# Minibinder variants against a phage tail terminator protein

The target is a phage tail terminator family protein from Eubacteriales.

Target sequence: MNTMIDVIRAVSGLVEQVFGAPPTTKDITEGFNRPCTYVQPTLMQTSLEGGLRHDSYSIEIIRFGPRTRDGWLGLLEAQASLAETLENPIPIGSTFFLYPEEVDFDLRRNEMTLITSFDVDIFQIRPETDVTKEFMEELTIRKD

Starting binder, the first template: NKSPNVIVKIKNLKGYWTKHLYEAAKSLAKKIAEKAKESAEITITLNENGQYDVPPEALRILRQ

Predicted structure:
């Protein structure tokens, strides 16, 4: 269930909240109108241990600001807004959250571009059908 | 030679366990408990979609 699609949707909602418009879906290399925002997720690593799937994603939010005098101030304000917003978990539904840590900002004046990046980790079971069910509401493991 | 006391509780919102769910939960809990350097009590929620909501304290332990 925690697919790249769910991650993109959650981050896109955050982009819409901050910038008033969703990320563009056009290819960044085909030309674009400013202002706009791209979301580029990359699945960096997947590992499986004992039935546990752990996916690590790198997320980049790329904002192209207007090439105007006020455009630079707008990017500075966007950086502050993103920093504040990313201090909080990003919800995927009501029972799962992405927790950004070590958010990086790369503000490029010559290109009127703000690149915001962070990593997220997703832990889930492999999607398999089990026919044997047992009732246990809570599991506790203590370190010895 | 002081060992930290680490308790990992997994709340299961599905209301049942399968072998796969149990083994995945154990793997996650053991990994956190083994990597922890300070005493901690951590609760992780397994939702109905098979996703583990790992809180920031536990994530920082896992990322060490």

All structures and outcomes here are computed rather than measured, so read every effect on binding as a prediction.

## R63V

Q: What does R63V do in the binder's second helix?

A: It is expected to make little difference, and the template stays. Arg63 forms salt bridges with the target's Glu101 and Asp121, whereas valine simply rests against Asp121. Those bridges appear dispensable.

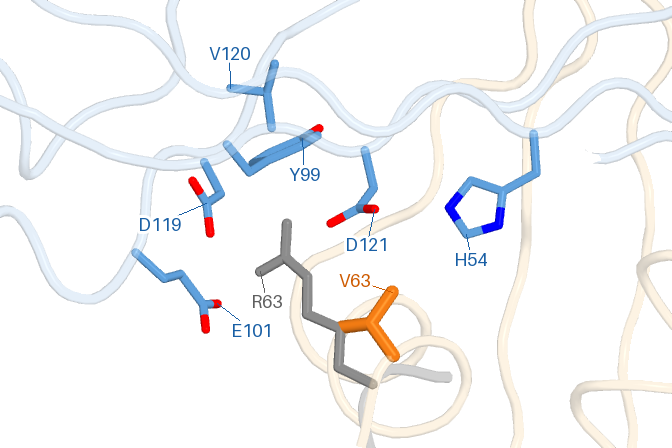
R63V near target Glu101 and Asp121, with the old side chain gray, the new one orange and target residues blue. Here and below, any dashes link polar atoms that lie close in one sampled model; the text goes by what most predictions agree on, which may be fewer bonds.

## A33L and N49I

Q: How does the binder fare with A33L in its first helix and N49I in a loop?

A: The pair is expected to hurt and is dropped. Ala33 lies against target Lys143 and hydrogen-bonds to it through the backbone, while Asn49 grazes target Met1. The variant cannot be placed reliably on the target, so neither mutation can be singled out.

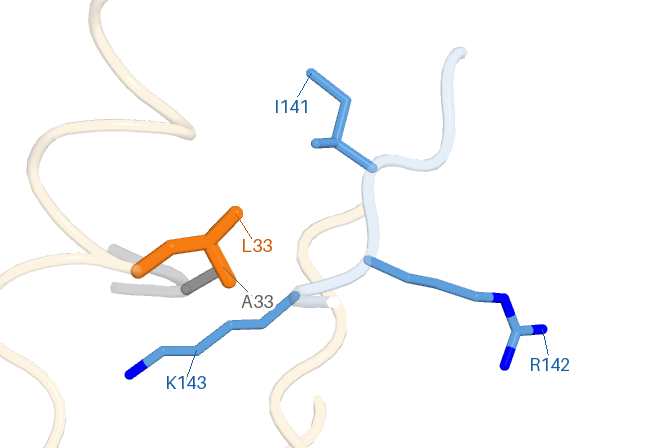
A33L beside target Ile141, Arg142 and Lys143.

## Y52F

Q: What happens when Y52F removes a hydroxyl from the binder's third strand?

A: This is expected to help greatly, and the variant becomes the template. Both rings sit against target Leu52, Phe123, Gln124 and Ile125, with the backbone hydrogen-bonded to Phe123. That largely hydrophobic patch probably suits a ring with no polar group to bury. Elsewhere, binder Ile10 gains contact with target Leu139, and binder Ser27 loses a hydrogen bond to target Glu49.

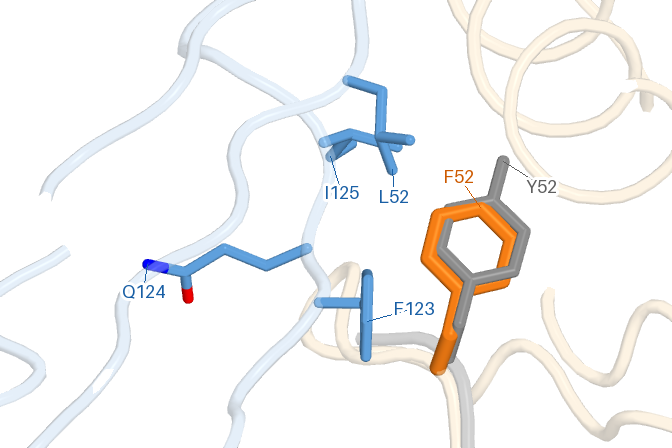
Y52F among target Leu52, Phe123, Gln124 and Ile125.

## A24D

Q: What comes of A24D in the binder's first helix?

A: It is expected to hurt, so alanine stays. Ala24 nestles against target Gly51, Leu52 and Ile125. Aspartate adds a hydrogen bond to the Gly51 backbone but loses Leu52, and binder His20 loses its contacts with target Gly51 and Arg126. A larger, charged group may fit poorly here.

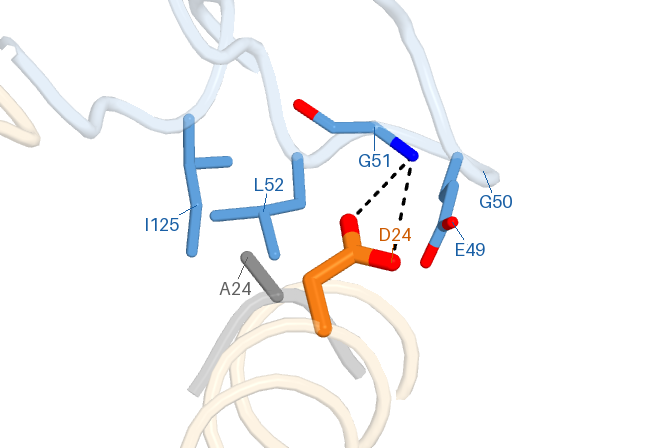
A24D near target Gly51, Leu52 and Ile125.

## K11N and Y16D

Q: What about K11N in the binder's first strand, with Y16D in the following loop?

A: No clear change is expected, and neither is kept. Lys11 brushes target Glu137 and Tyr16 leans on target Lys133, while their replacements make no lasting contact. Gains elsewhere, such as binder His20 meeting target Ile125, may offset the losses.

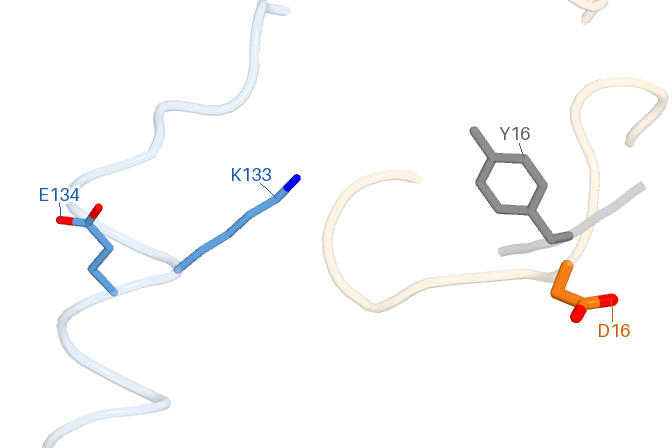
Y16D beside target Lys133 and Glu134.

## A24L

Q: How does A24L, a hydrophobic replacement in the first helix, compare with the template?

A: Leucine is expected to hurt badly and is not retained. It touches target Gly51 and Ile125 but, like aspartate, loses target Leu52 and costs binder His20 its contacts with target Gly51 and Arg126. When chemically different residues cause the same disruption, size is the likely problem.

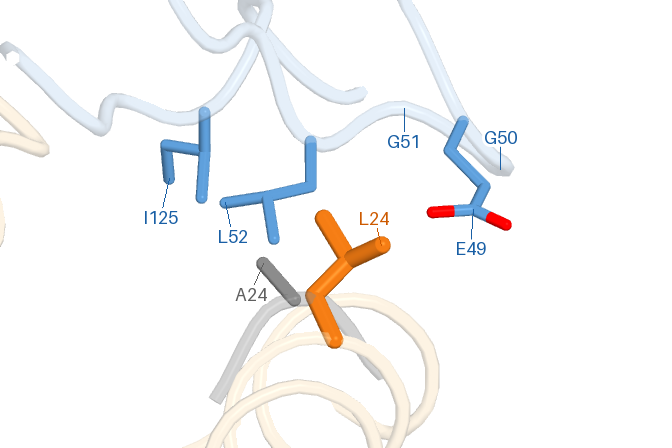
A24L near target Gly51, Leu52 and Ile125.

## H20R

Q: What is the effect of H20R, early in the binder's first helix?

A: The mutation is expected to hurt, and histidine remains. Both residues touch target Gly51, Arg126 and Glu128, but the hydrogen bond to the target backbone moves from Arg126 to Pro127. Arginine also brings a positive charge close to Arg126, which may repel it.

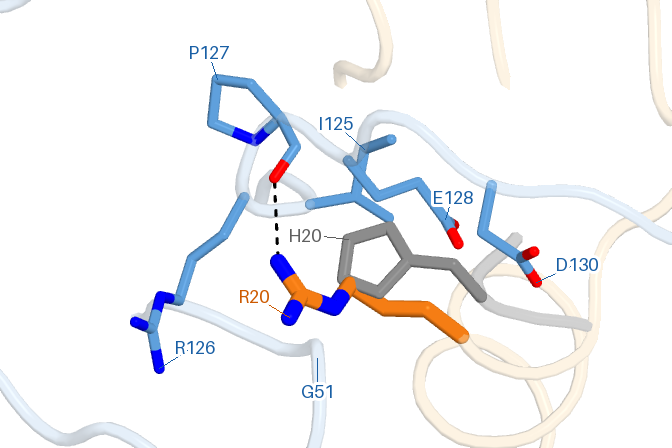
H20R with target Arg126, Pro127 and Glu128.

## L21A

Q: What follows when L21A shortens a side chain in the same helix?

A: It is expected to help and joins the template. Leu21 presses against target Ile125, whereas alanine only skims Ile125 and Glu128. Binder Thr18 gains contact with target Val131, so the smaller residue may let the neighboring loop settle, although binder Asn12 loses a backbone hydrogen bond to target Glu137.

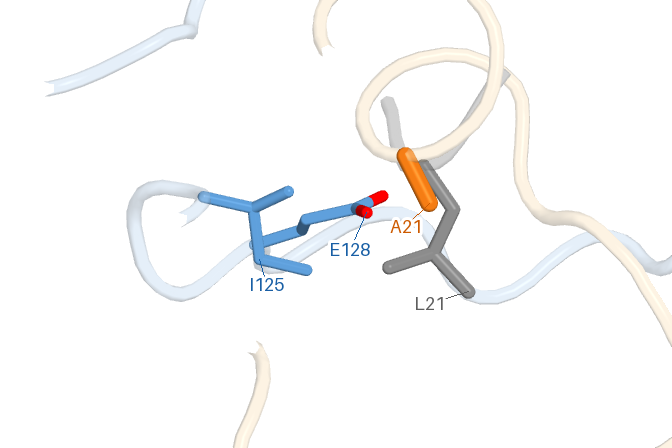
L21A beside target Ile125 and Glu128.

## F52N

Q: How does the binder's third strand respond to F52N?

A: This is expected to hurt severely, so phenylalanine stays. Its ring contacts target Leu52, Phe123, Gln124 and Ile125, while the asparagine variant has no dependable modeled placement. Together with Y52F, this suggests a preference for a large, nonpolar side chain.

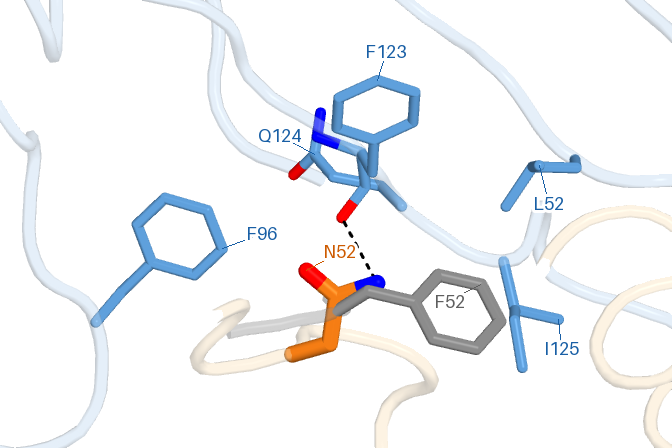
F52N with target Leu52, Phe123 and Ile125.

## D53F

Q: What does D53F do at the next position along that strand?

A: It is expected to hurt considerably and is set aside. Asp53 touches and hydrogen-bonds to target Tyr99. Phenylalanine lies against target Phe97 and Tyr99 but cannot form that bond, and the added aromatic contact apparently does not compensate.

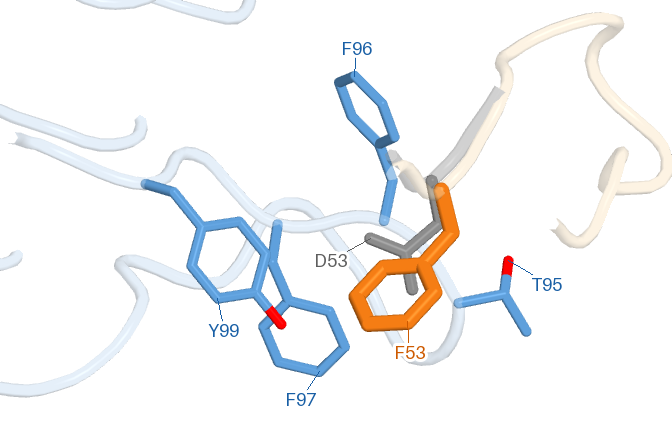
D53F near target Phe97 and Tyr99.

## A21Y

Q: What if A21Y puts a ring in the binder's first helix?

A: Tyrosine is expected to hurt, and the template keeps alanine. The ring makes fuller contact with target Ile125 and Glu128, but binder Thr18 loses target Val131. That contact is also absent with leucine, which supports the idea that position 21 should leave room for its neighbors.

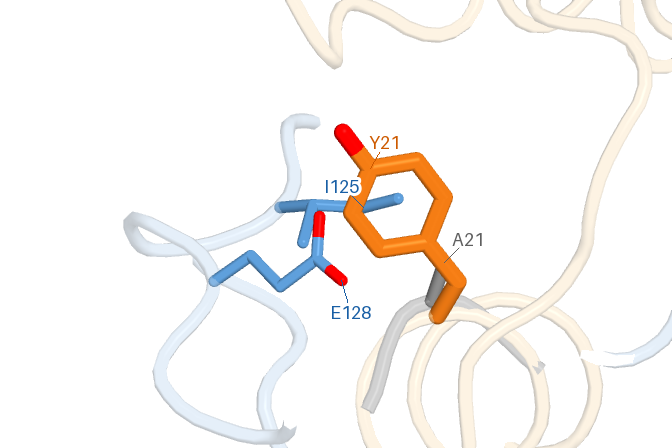
A21Y beside target Ile125 and Glu128.

## N47H

Q: How does N47H fare in the binder's second strand?

A: It is expected to hurt a great deal and is discarded. Both residues touch target Thr95, but histidine's hydrogen bond goes to the backbone instead of the side chain. Binder Leu13 also loses Thr95, and binder Arg60 loses its salt bridge with target Glu101, suggesting that the ring shifts this part of the interface.

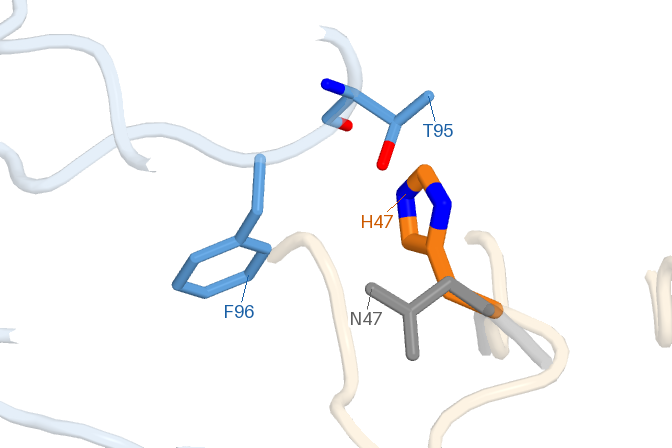
N47H next to target Thr95 and Phe96.

## T18K

Q: What results from T18K, in the loop before the binder's first helix?

A: Lysine is expected to hurt, so threonine is retained. Thr18 hydrogen-bonds to target Glu128 and sits against Glu128 and Val131. Lysine only grazes target Ile125, Thr129 and Val131, and is perhaps too long to reproduce that fit.

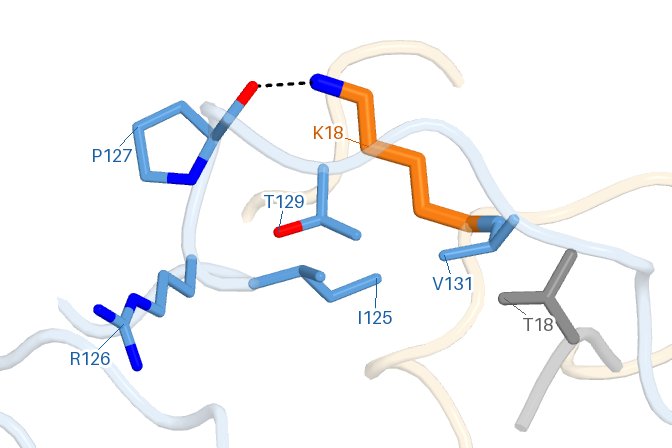
T18K near target Ile125, Thr129 and Val131, with the old binder overlaid on the new pose.

## G15W and Q51K

Q: What happens with G15W in that loop and Q51K in the binder's third strand?

A: The pair is expected to be roughly neutral, leaving the template unchanged. Trp15, like glycine, hardly reaches target Phe135. Lys51 keeps glutamine's contact with target Phe96, adds Ile122 and forms a salt bridge with Asp6. These extra contacts bring no evident net benefit.

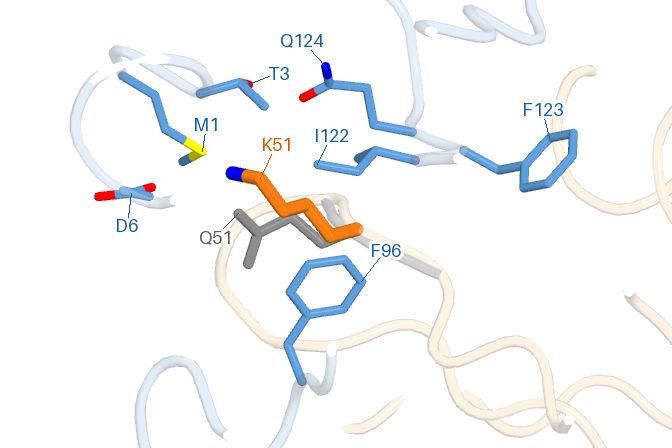
Q51K among target Asp6, Phe96 and Ile122.

## L13A and G50L

Q: How do L13A in a binder loop and G50L in the third strand perform?

A: Together they are expected to hurt sharply, and both are dropped. Alanine gives up Leu13's contact with target Thr95. Leu50 keeps glycine's backbone hydrogen bond to target Ile125, while binder Asn49 loses target Met1. Lost packing or strain from replacing glycine could be responsible, but the pair does not separate them.

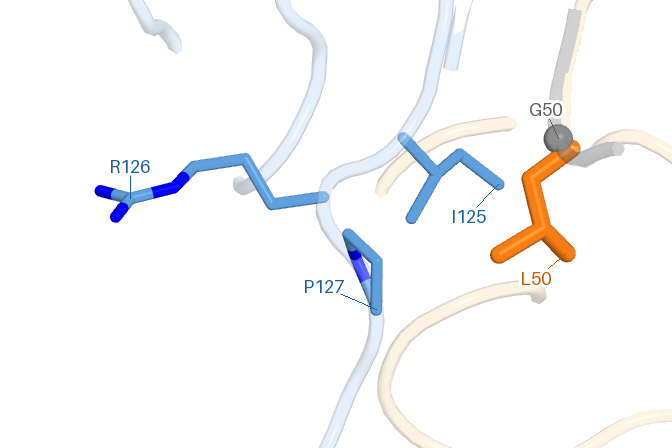
G50L beside target Ile125, Arg126 and Pro127.

## K31E

Q: What does the charge reversal K31E do in the binder's first helix?

A: Binding is expected to stay about the same, and the template keeps lysine. Lys31 forms a salt bridge with target Glu49, while glutamate finds no stable partner. As with Arg63, the bridge seems to contribute little.

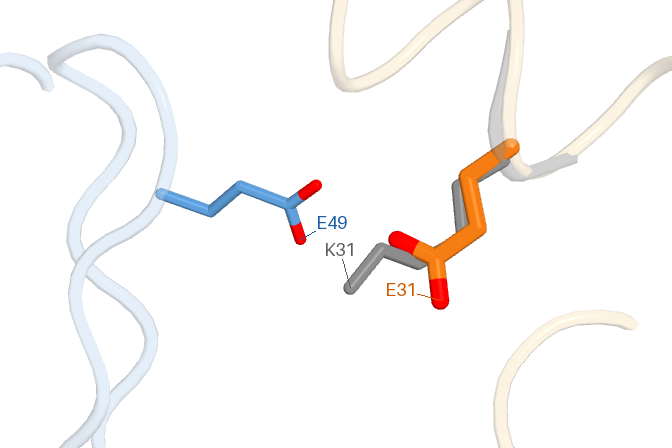
K31E with target Glu49.

## S27I and L62I

Q: What comes of S27I in the binder's first helix and L62I in its second?

A: The pair is expected to help, and both enter the template. Ile27 keeps serine's contact with target Leu52 and adds Glu49, while Ile62 rests on target Phe123 as leucine does. More nonpolar surface at position 27 is a plausible reason, but neither mutation is tested alone.

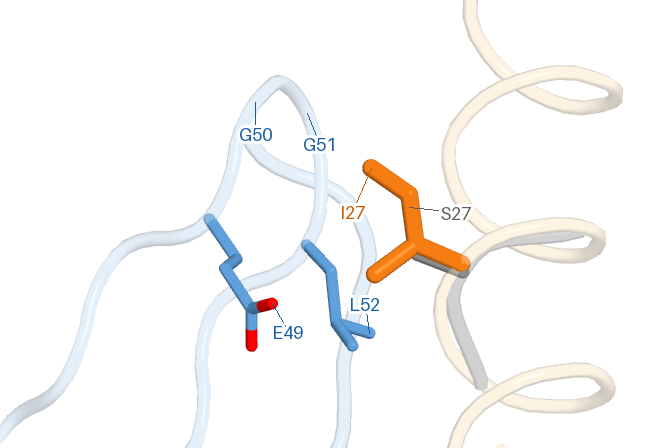
S27I near target Glu49 and Leu52.

## The resulting design

The best design overall carries Y52F, L21A, S27I and L62I, and is predicted to bind far better than the start.

Final sequence: NKSPNVIVKIKNLKGYWTKHAYEAAKILAKKIAEKAKESAEITITLNENGQFDVPPEALRIIRQ

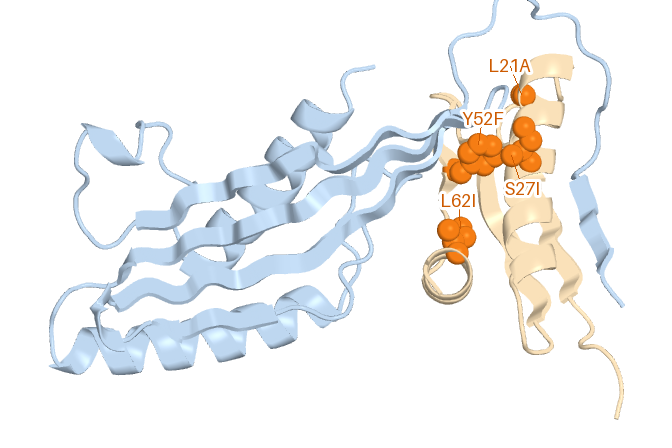
The final complex, with the target pale blue, the binder pale orange and side chains that differ from the start as orange spheres.

## What this target wants from a binder

The predictions favor a binder that pairs backbone to backbone with the target: its first strand with target Leu139, Ile141 and Lys143, and its third with target Phe123 and Ile125. At the hydrophobic patch of target Leu52, Phe123 and Ile125, they favor phenylalanine at binder position 52 and small residues, here alanine, at 21 and 24. Isoleucines at 27 and 62 are favored as a pair.

Around that patch, they favor compact hydrogen-bonding side chains: binder Thr18, His20, Asn47 and Asp53, facing target Glu128, Arg126, Thr95 and Tyr99 respectively. The salt bridges of binder Lys31 and Arg63 appear to matter less.

The predictions argue against bulk at binder positions 21 and 24, polarity at 52, long positive side chains at 18 and 20, and the rings tried at 47 and 53. They also disfavor A33L with N49I, and L13A with G50L.